Scientist: Which surface of the target does this nanobody cover?

Colleague: A mostly helical face and an adjoining loop on a NifU C-terminal domain-containing protein from Hyphomicrobiales, part of the NIF iron-sulfur cluster assembly system. Every structure and outcome here is a prediction from modeled complexes, not a measurement.

Scientist: Both chains are numbered sequentially, without an antibody scheme.

The target is: MTTLQRIRLIENAVEDMRSYLRADGGDCELVDVDGDQVHVKLSGACIGCQPASVTISGMRQKLNEATGLALRVLPVS

The starting binder, our first template, is: QVQLQESGGGLVQPGGSLRLSCAASGSSISNLLLGWYRQDPGKGRELVALIDIYGEPDYAGSVKGRFTISRDNAKNTVYLEMSSLKPEDTAVYYCNAARIYGFRAAEAFWGQGTQVTVSS

Modelled complex:
Amino acid sequence: MTTLQRIRLIENAVEDMRSYLRADGGDCELVDVDGDQVHVKLSGACIGCQPASVTISGMRQKLNEATGLALRVLPVS
Amino acid sequence: QVQLQESGGGLVQPGGSLRLSCAASGSSISNLLLGWYRQDPGKGRELVALIDIYGEPDYAGSVKGRFTISRDNAKNTVYLEMSSLKPEDTAVYYCNAARIYGFRAAEAFWGQGTQVTVSS
């Protein structure tokens, strides 16, 4: 897989997650892909009044399931 | 339904180590997001560490490098190995298990807590 193909796969997977987050009053924005680090900005209401780390763990699971990669998801302010 | 029972808390000197265990019963933890939270008196619960169904951990910044979360699905148990303990780590530590639907923790289960006290 080329570097460009990898980035597009990650971009598409993040975009697919946005509809799930919006259903719960949240959203996310892909900020950067740096190797295996995927930087996202979370916005909107607290999902189920849970720590953002719980949401990040769920996003990591979903991303890795969708892409077959071993990605890290890092929140940005 | 999952029932959680913590053990391993106690009194330890600064710089010491403890291993917390959380035994689950009623159902398998294999498909659950597992975590440790802690609570000081008069404050809310603070997330300490999470471990997902694939075994990938996530840590609060204050404990990263000192604490290690692990899971043993065969023994239906989650662990928190704590080293280089500081007085500010003193708290009641709670085990948590939750199923993730979408990106929301649901069907969450909590243990009763175990006291960790770090004091000279």

What's the predicted outcome of A105L?

Colleague: A reduction in binding. The binder's Ala105, in CDR3, makes a backbone hydrogen bond to the target's Gln50. Leucine could offer the same backbone, but its bulk may not fit. The mutant has no reliable pose to confirm that.

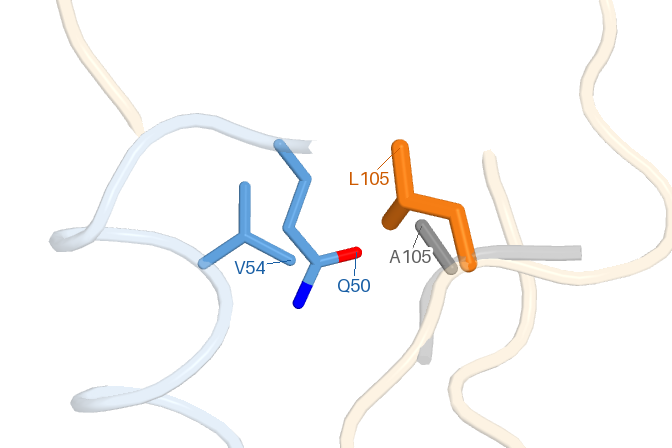
A105L near the target's Gln50 and Val54, with the old side chain gray, the new one orange and target residues blue. The close-ups each come from a single predicted structure, whose polar contacts are dashed; the text goes by what most predictions agree on, which may be fewer bonds.

Scientist: Does F103E make the binder stickier?

Colleague: No, it's predicted to be less sticky. Phe103 of CDR3 nestles against the target's Met17, Tyr20, Leu21, Gly58, Met59 and Lys62, while its backbone bonds to Gln50. The mutant's placement is uncertain, but burying a charge in this largely greasy pocket is probably costly.

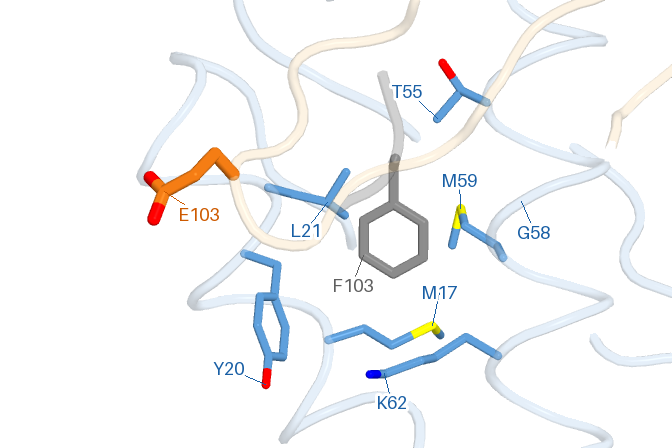
F103E laid onto the template's pose, among the target's Met17, Tyr20, Leu21 and Met59.

Scientist: How would you evaluate the effect of D52S+D58Q on affinity?

Colleague: Predicted affinity decreases. In CDR2, Asp52 forms a salt bridge with the target's Arg60 and rests against Gln61, while Asp58 only grazes Ser53, Ile56, Ser57 and Arg60. Losing the bridge is a plausible cause, though two substitutions and no dependable pose leave that open.

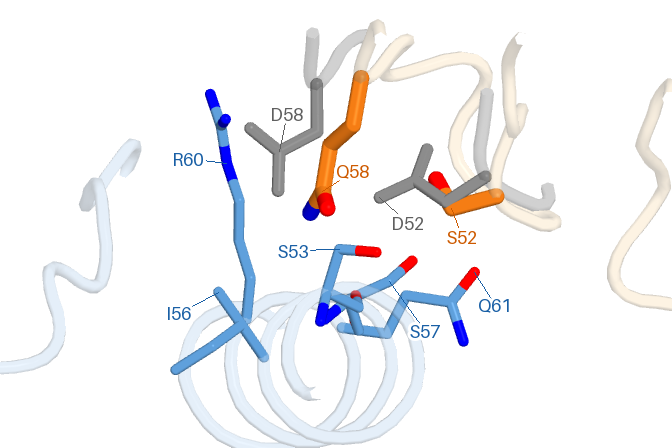
D52S+D58Q near the target's Ser53, Ile56, Ser57, Arg60 and Gln61.

Scientist: Does E56D+D58E improve recognition of the target?

Colleague: No, recognition is predicted to stay about the same. Glu56, also in CDR2, lies against the target's Arg60, with a backbone hydrogen bond between them. Both substitutions change length but keep the negative charge, which may explain the tolerance, although the new contacts are uncertain. The template stays.

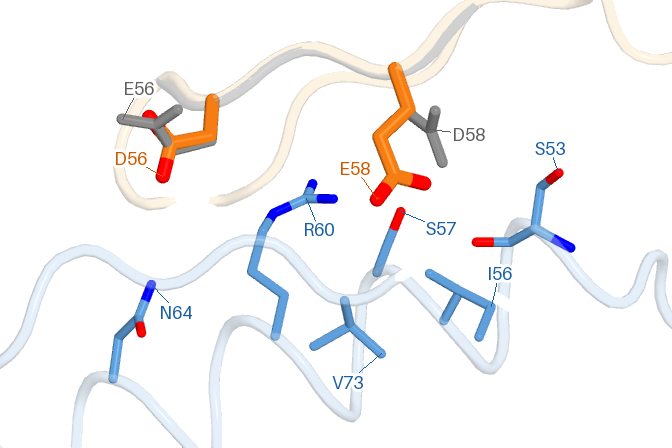
E56D+D58E laid onto the template's pose, near the target's Ile56, Ser57 and Arg60.

Scientist: Up, down or flat: what does D52H do to binding?

Colleague: Down, in the prediction. This time position 52 changes alone. No convincing pose emerges, but histidine is bulkier and lacks the negative charge that pairs with the target's Arg60, so I infer that the acid matters.

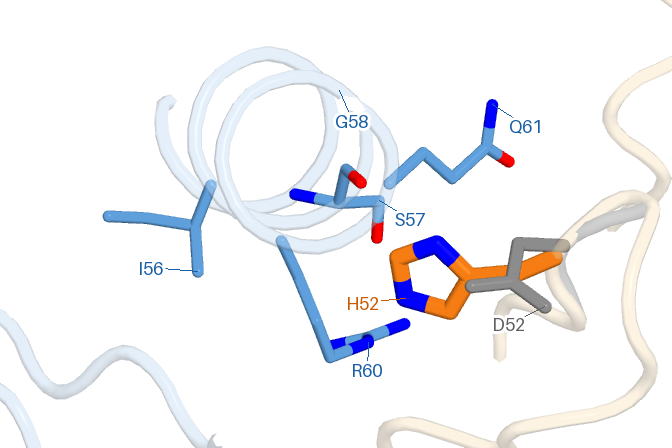
D52H laid onto the template's pose, beside the target's Arg60 and Gln61.

Scientist: How does E56K+D58W affect the thermodynamic favorability of binding?

Colleague: It's predicted to go down. Lysine puts a positive charge where Glu56 meets the target's Arg60, and tryptophan adds a large ring where Asp58 makes only light contact. Repulsion or crowding could be responsible, and the mutant's pose is too uncertain to say.

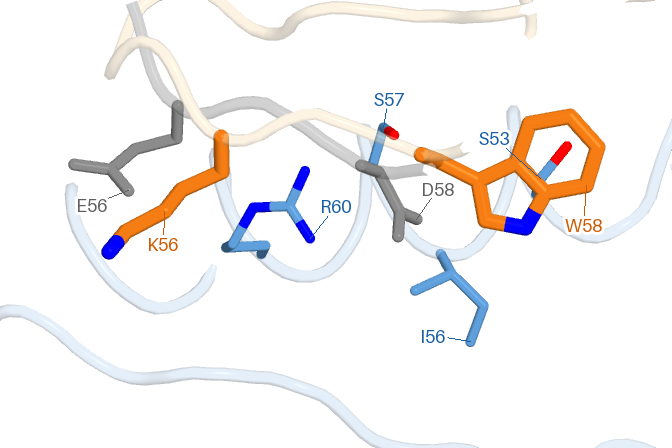
E56K+D58W near the target's Ser53, Ile56, Ser57 and Arg60.

Scientist: What's the outcome of I100L+G102N?

Colleague: A predicted improvement. In CDR3, Ile100 brushes the target's Val54, and leucine also brushes Gly58 and Gln61. Gly102 has no stable contact, whereas asparagine rests against the target's Tyr20. The binder's Leu33, in CDR1, also settles onto Val54. The fit seems fuller, though neither substitution can be credited alone. This mutant becomes the template.

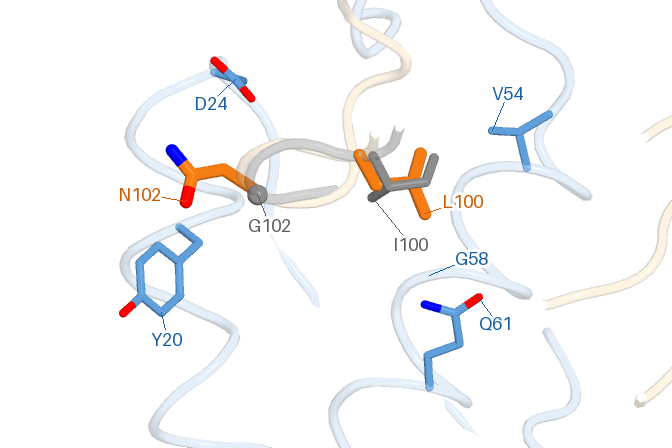
I100L+G102N near the target's Tyr20, Val54, Gly58 and Gln61.

Scientist: Does D58R make this binder stickier?

Colleague: Yes, far stickier by prediction. In the current template, Asp58 hydrogen-bonds to the target's Ser57 and forms a salt bridge with Arg60. Arginine trades those for packing on Ile56 and a hydrogen bond to the backbone of Val73, in a strand. Its length and hydrogen-bond donors probably make that reach possible.

Other binder residues adjust too. Glu56 exchanges its earlier Arg60 contacts for a salt bridge, Tyr54 leans on Arg60, and Leu100 packs against Ser57. D58R joins the template.

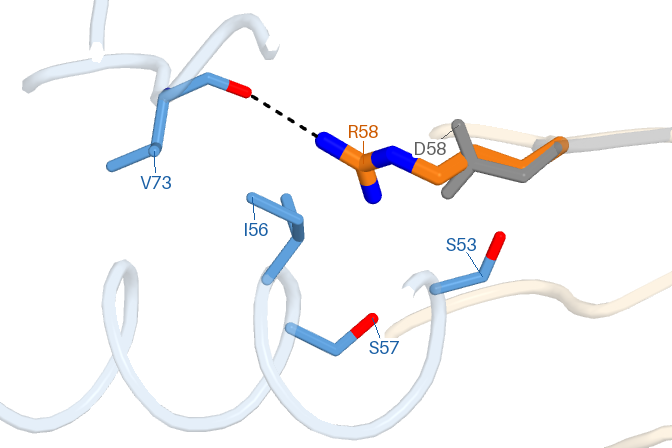
D58R, with the old binder laid onto the new pose, near the target's Ile56, Ser57 and Val73.

Scientist: What effect does L100G have on affinity?

Colleague: Predicted affinity decreases sharply. Glycine gives up leucine's packing on the target's Ser57 and only skims Gly58 and Gln61. The binder's Asn102 also leaves Tyr20, and a new hydrogen bond from its Tyr54 to the target's Asn64 doesn't compensate. Removing the side chain probably leaves a gap and loosens CDR3.

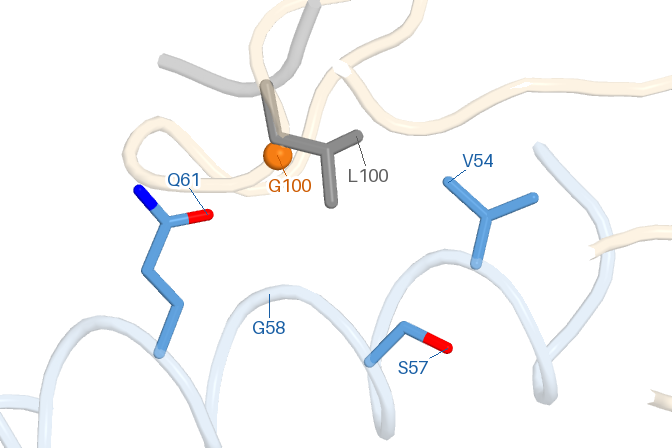
L100G near the target's Val54, Ser57, Gly58 and Gln61.

Scientist: Does I53W+L100A give better recognition?

Colleague: No, predicted recognition worsens greatly. At position 53 in CDR2, tryptophan lies on the target's Gln61 as isoleucine does. Ala100, like glycine, loses the Ser57 packing. The binder's Glu56, Arg58 and Arg104 gain packing on Arg60, Ser53 and Asp24, respectively, without rescuing it. The glycine result makes me suspect position 100, but tryptophan may contribute.

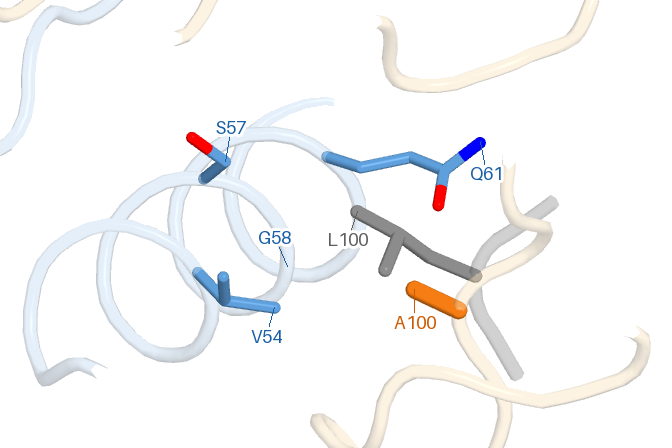
L100A near the target's Val54, Ser57, Gly58 and Gln61.

Scientist: Is binding up, down or flat with F103L?

Colleague: Up, as modeled. Leucine keeps phenylalanine's pocket contacts and the backbone bond to the target's Gln50, and adds Ile47. Next door, the binder's Asn102 gains a hydrogen bond to Tyr20. The pocket apparently needs no aromatic ring, and a smaller hydrophobic group may let the loop seat better. F103L is carried into the template.

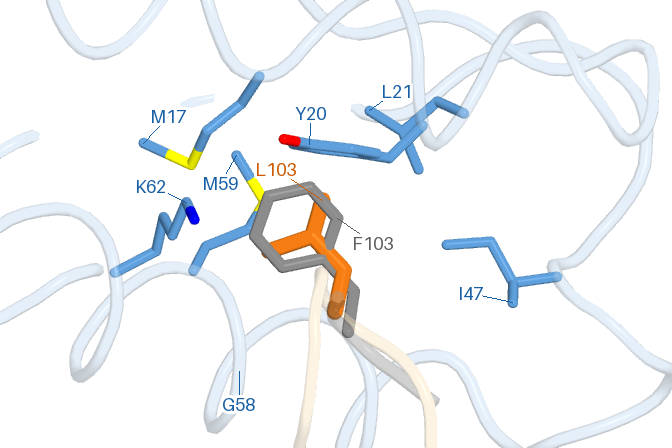
F103L among the target's Met17, Tyr20, Leu21, Ile47 and Met59.

Scientist: How does E56K alone affect the favorability of binding?

Colleague: It goes down steeply in the prediction. In this template, Glu56 forms salt bridges with the target's Arg60 and Arg72. Lysine can make neither and would probably be repelled by both, though the mutant can't be placed reliably.

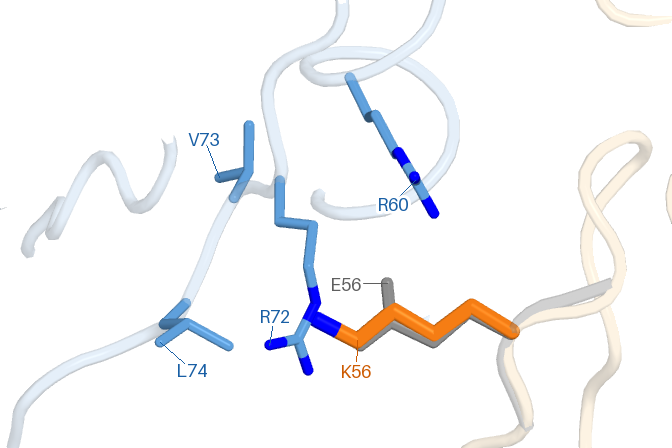
E56K laid onto the template's pose, near the target's Arg60 and Arg72.

Scientist: What's the binding outcome of R104K?

Colleague: No meaningful shift is predicted. Arg104 in CDR3 pairs with the target's Asp24, packs on Ile47 and hydrogen-bonds to Tyr20's backbone. Lysine loses only that last bond, suggesting that a long, positive side chain is enough. The template keeps arginine.

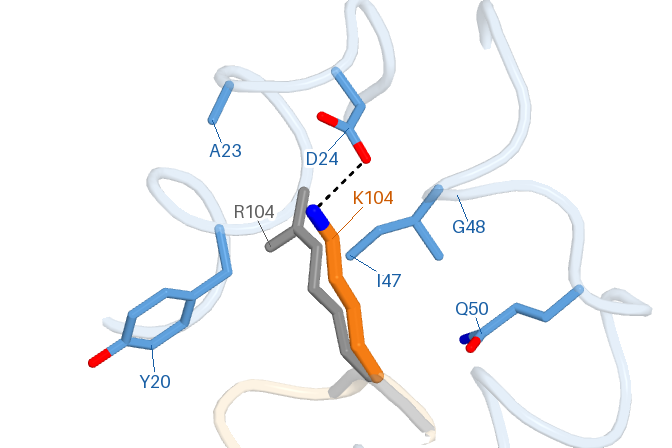
R104K near the target's Tyr20, Asp24 and Ile47.

Scientist: Would Y101E make it stickier?

Colleague: No, it's expected to be about equally sticky. Although position 101 lies in CDR3, neither tyrosine nor glutamate touches the target consistently, which probably explains why such different chemistry is tolerated. Tyrosine stays.

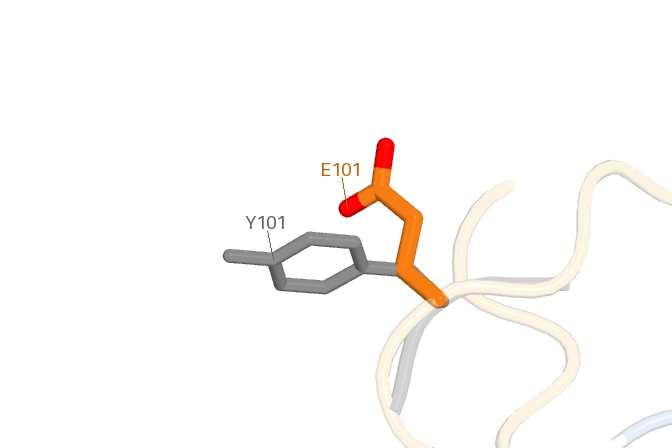
Y101E, with no target residue close enough to be drawn.

Scientist: How do you evaluate L103K for affinity?

Colleague: Computed affinity decreases greatly. Leu103 fills the pocket around the target's Met17, Leu21 and Met59, and lysine yields no trustworthy pose. Since glutamate also fares worse here, the pocket seems to disfavor charge of either sign.

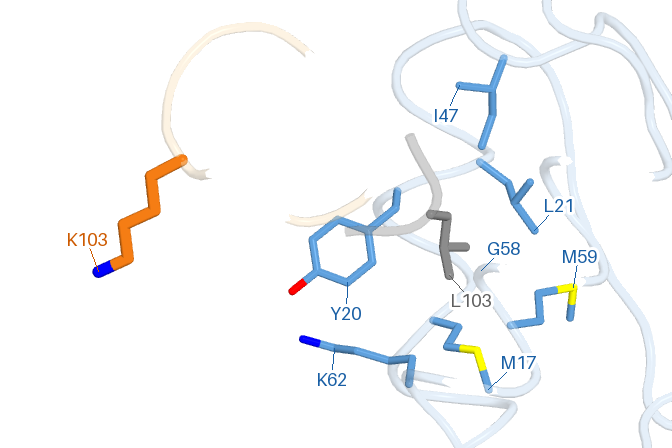
L103K laid onto the template's pose, among the target's Met17, Tyr20, Leu21 and Met59.

Scientist: Does S28T improve recognition?

Colleague: No, predicted recognition is essentially unaffected. Position 28 in CDR1 has no lasting target contact as serine or threonine, so the extra methyl group presumably has nothing to engage. The template is unchanged.

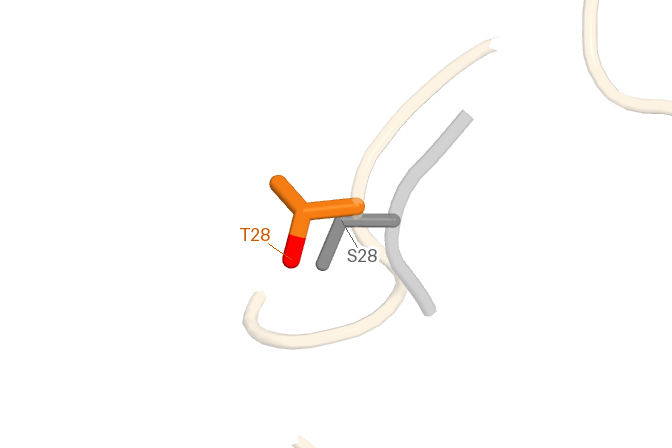
S28T, with no target residue near enough to be shown.

Scientist: Up, down or flat for L33I+Y54V?

Colleague: Far down, according to the prediction. Leu33 packs on the target's Val54 and Ser57, whereas isoleucine only grazes Ser57 and Gln61. The binder's Tyr54 lies against Arg60, which valine hardly reaches. Leu100 also loses its Ser57 packing, and Asn102 its hydrogen bond to Tyr20. Both replacements branch close to the backbone and may lack the reach, but their effects can't be separated.

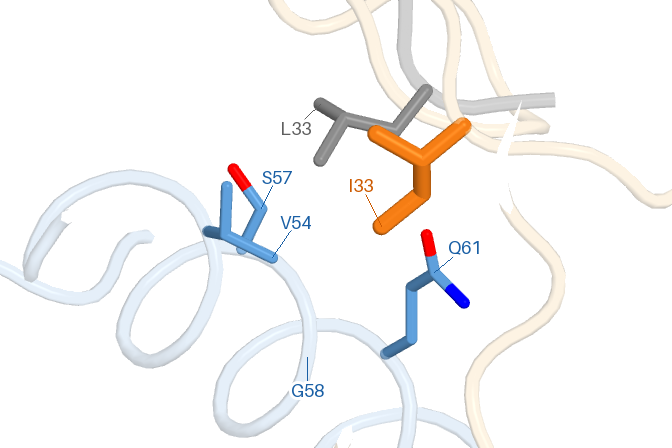
L33I near the target's Val54, Ser57, Gly58 and Gln61.

Scientist: Which design comes out best overall?

Colleague: The template carrying D58R+I100L+G102N+F103L. It's predicted to bind far better than the starting design, and its interface is modeled with confidence.

Its sequence is: QVQLQESGGGLVQPGGSLRLSCAASGSSISNLLLGWYRQDPGKGRELVALIDIYGEPRYAGSVKGRFTISRDNAKNTVYLEMSSLKPEDTAVYYCNAARLYNLRAAEAFWGQGTQVTVSS

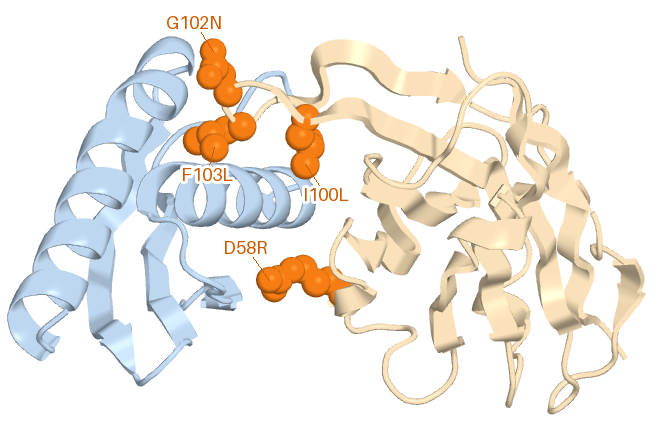
The final complex, with the target pale blue, the binder pale orange and the side chains that differ from the start as orange spheres.

Scientist: So what does this target want from a binder?

Colleague: The predictions favor a hydrophobic residue at binder position 103, leucine over phenylalanine, in the pocket around the target's Met17, Tyr20, Leu21 and Met59. Around it, they favor leucine at 100 against Ser57, a positive side chain at 104 for Asp24, and alanine over leucine at 105 beside Gln50. Asn102 engages Tyr20, though its benefit isn't isolated.

In CDR2, they favor acids at 52 and 56 facing the target's Arg60, with 56 also reaching Arg72, and arginine at 58 to meet Ile56 and the Val73 backbone. The binder's Leu33 and Tyr54 look worth keeping, on the evidence of one double mutant. Its Leu47 and Leu50 cover the target's Pro51, Ser53 and Val54, but are untested.

The predictions argue against a charge at binder position 103, lysine at 56, losing the acid at 52, and shrinking the side chain at 100.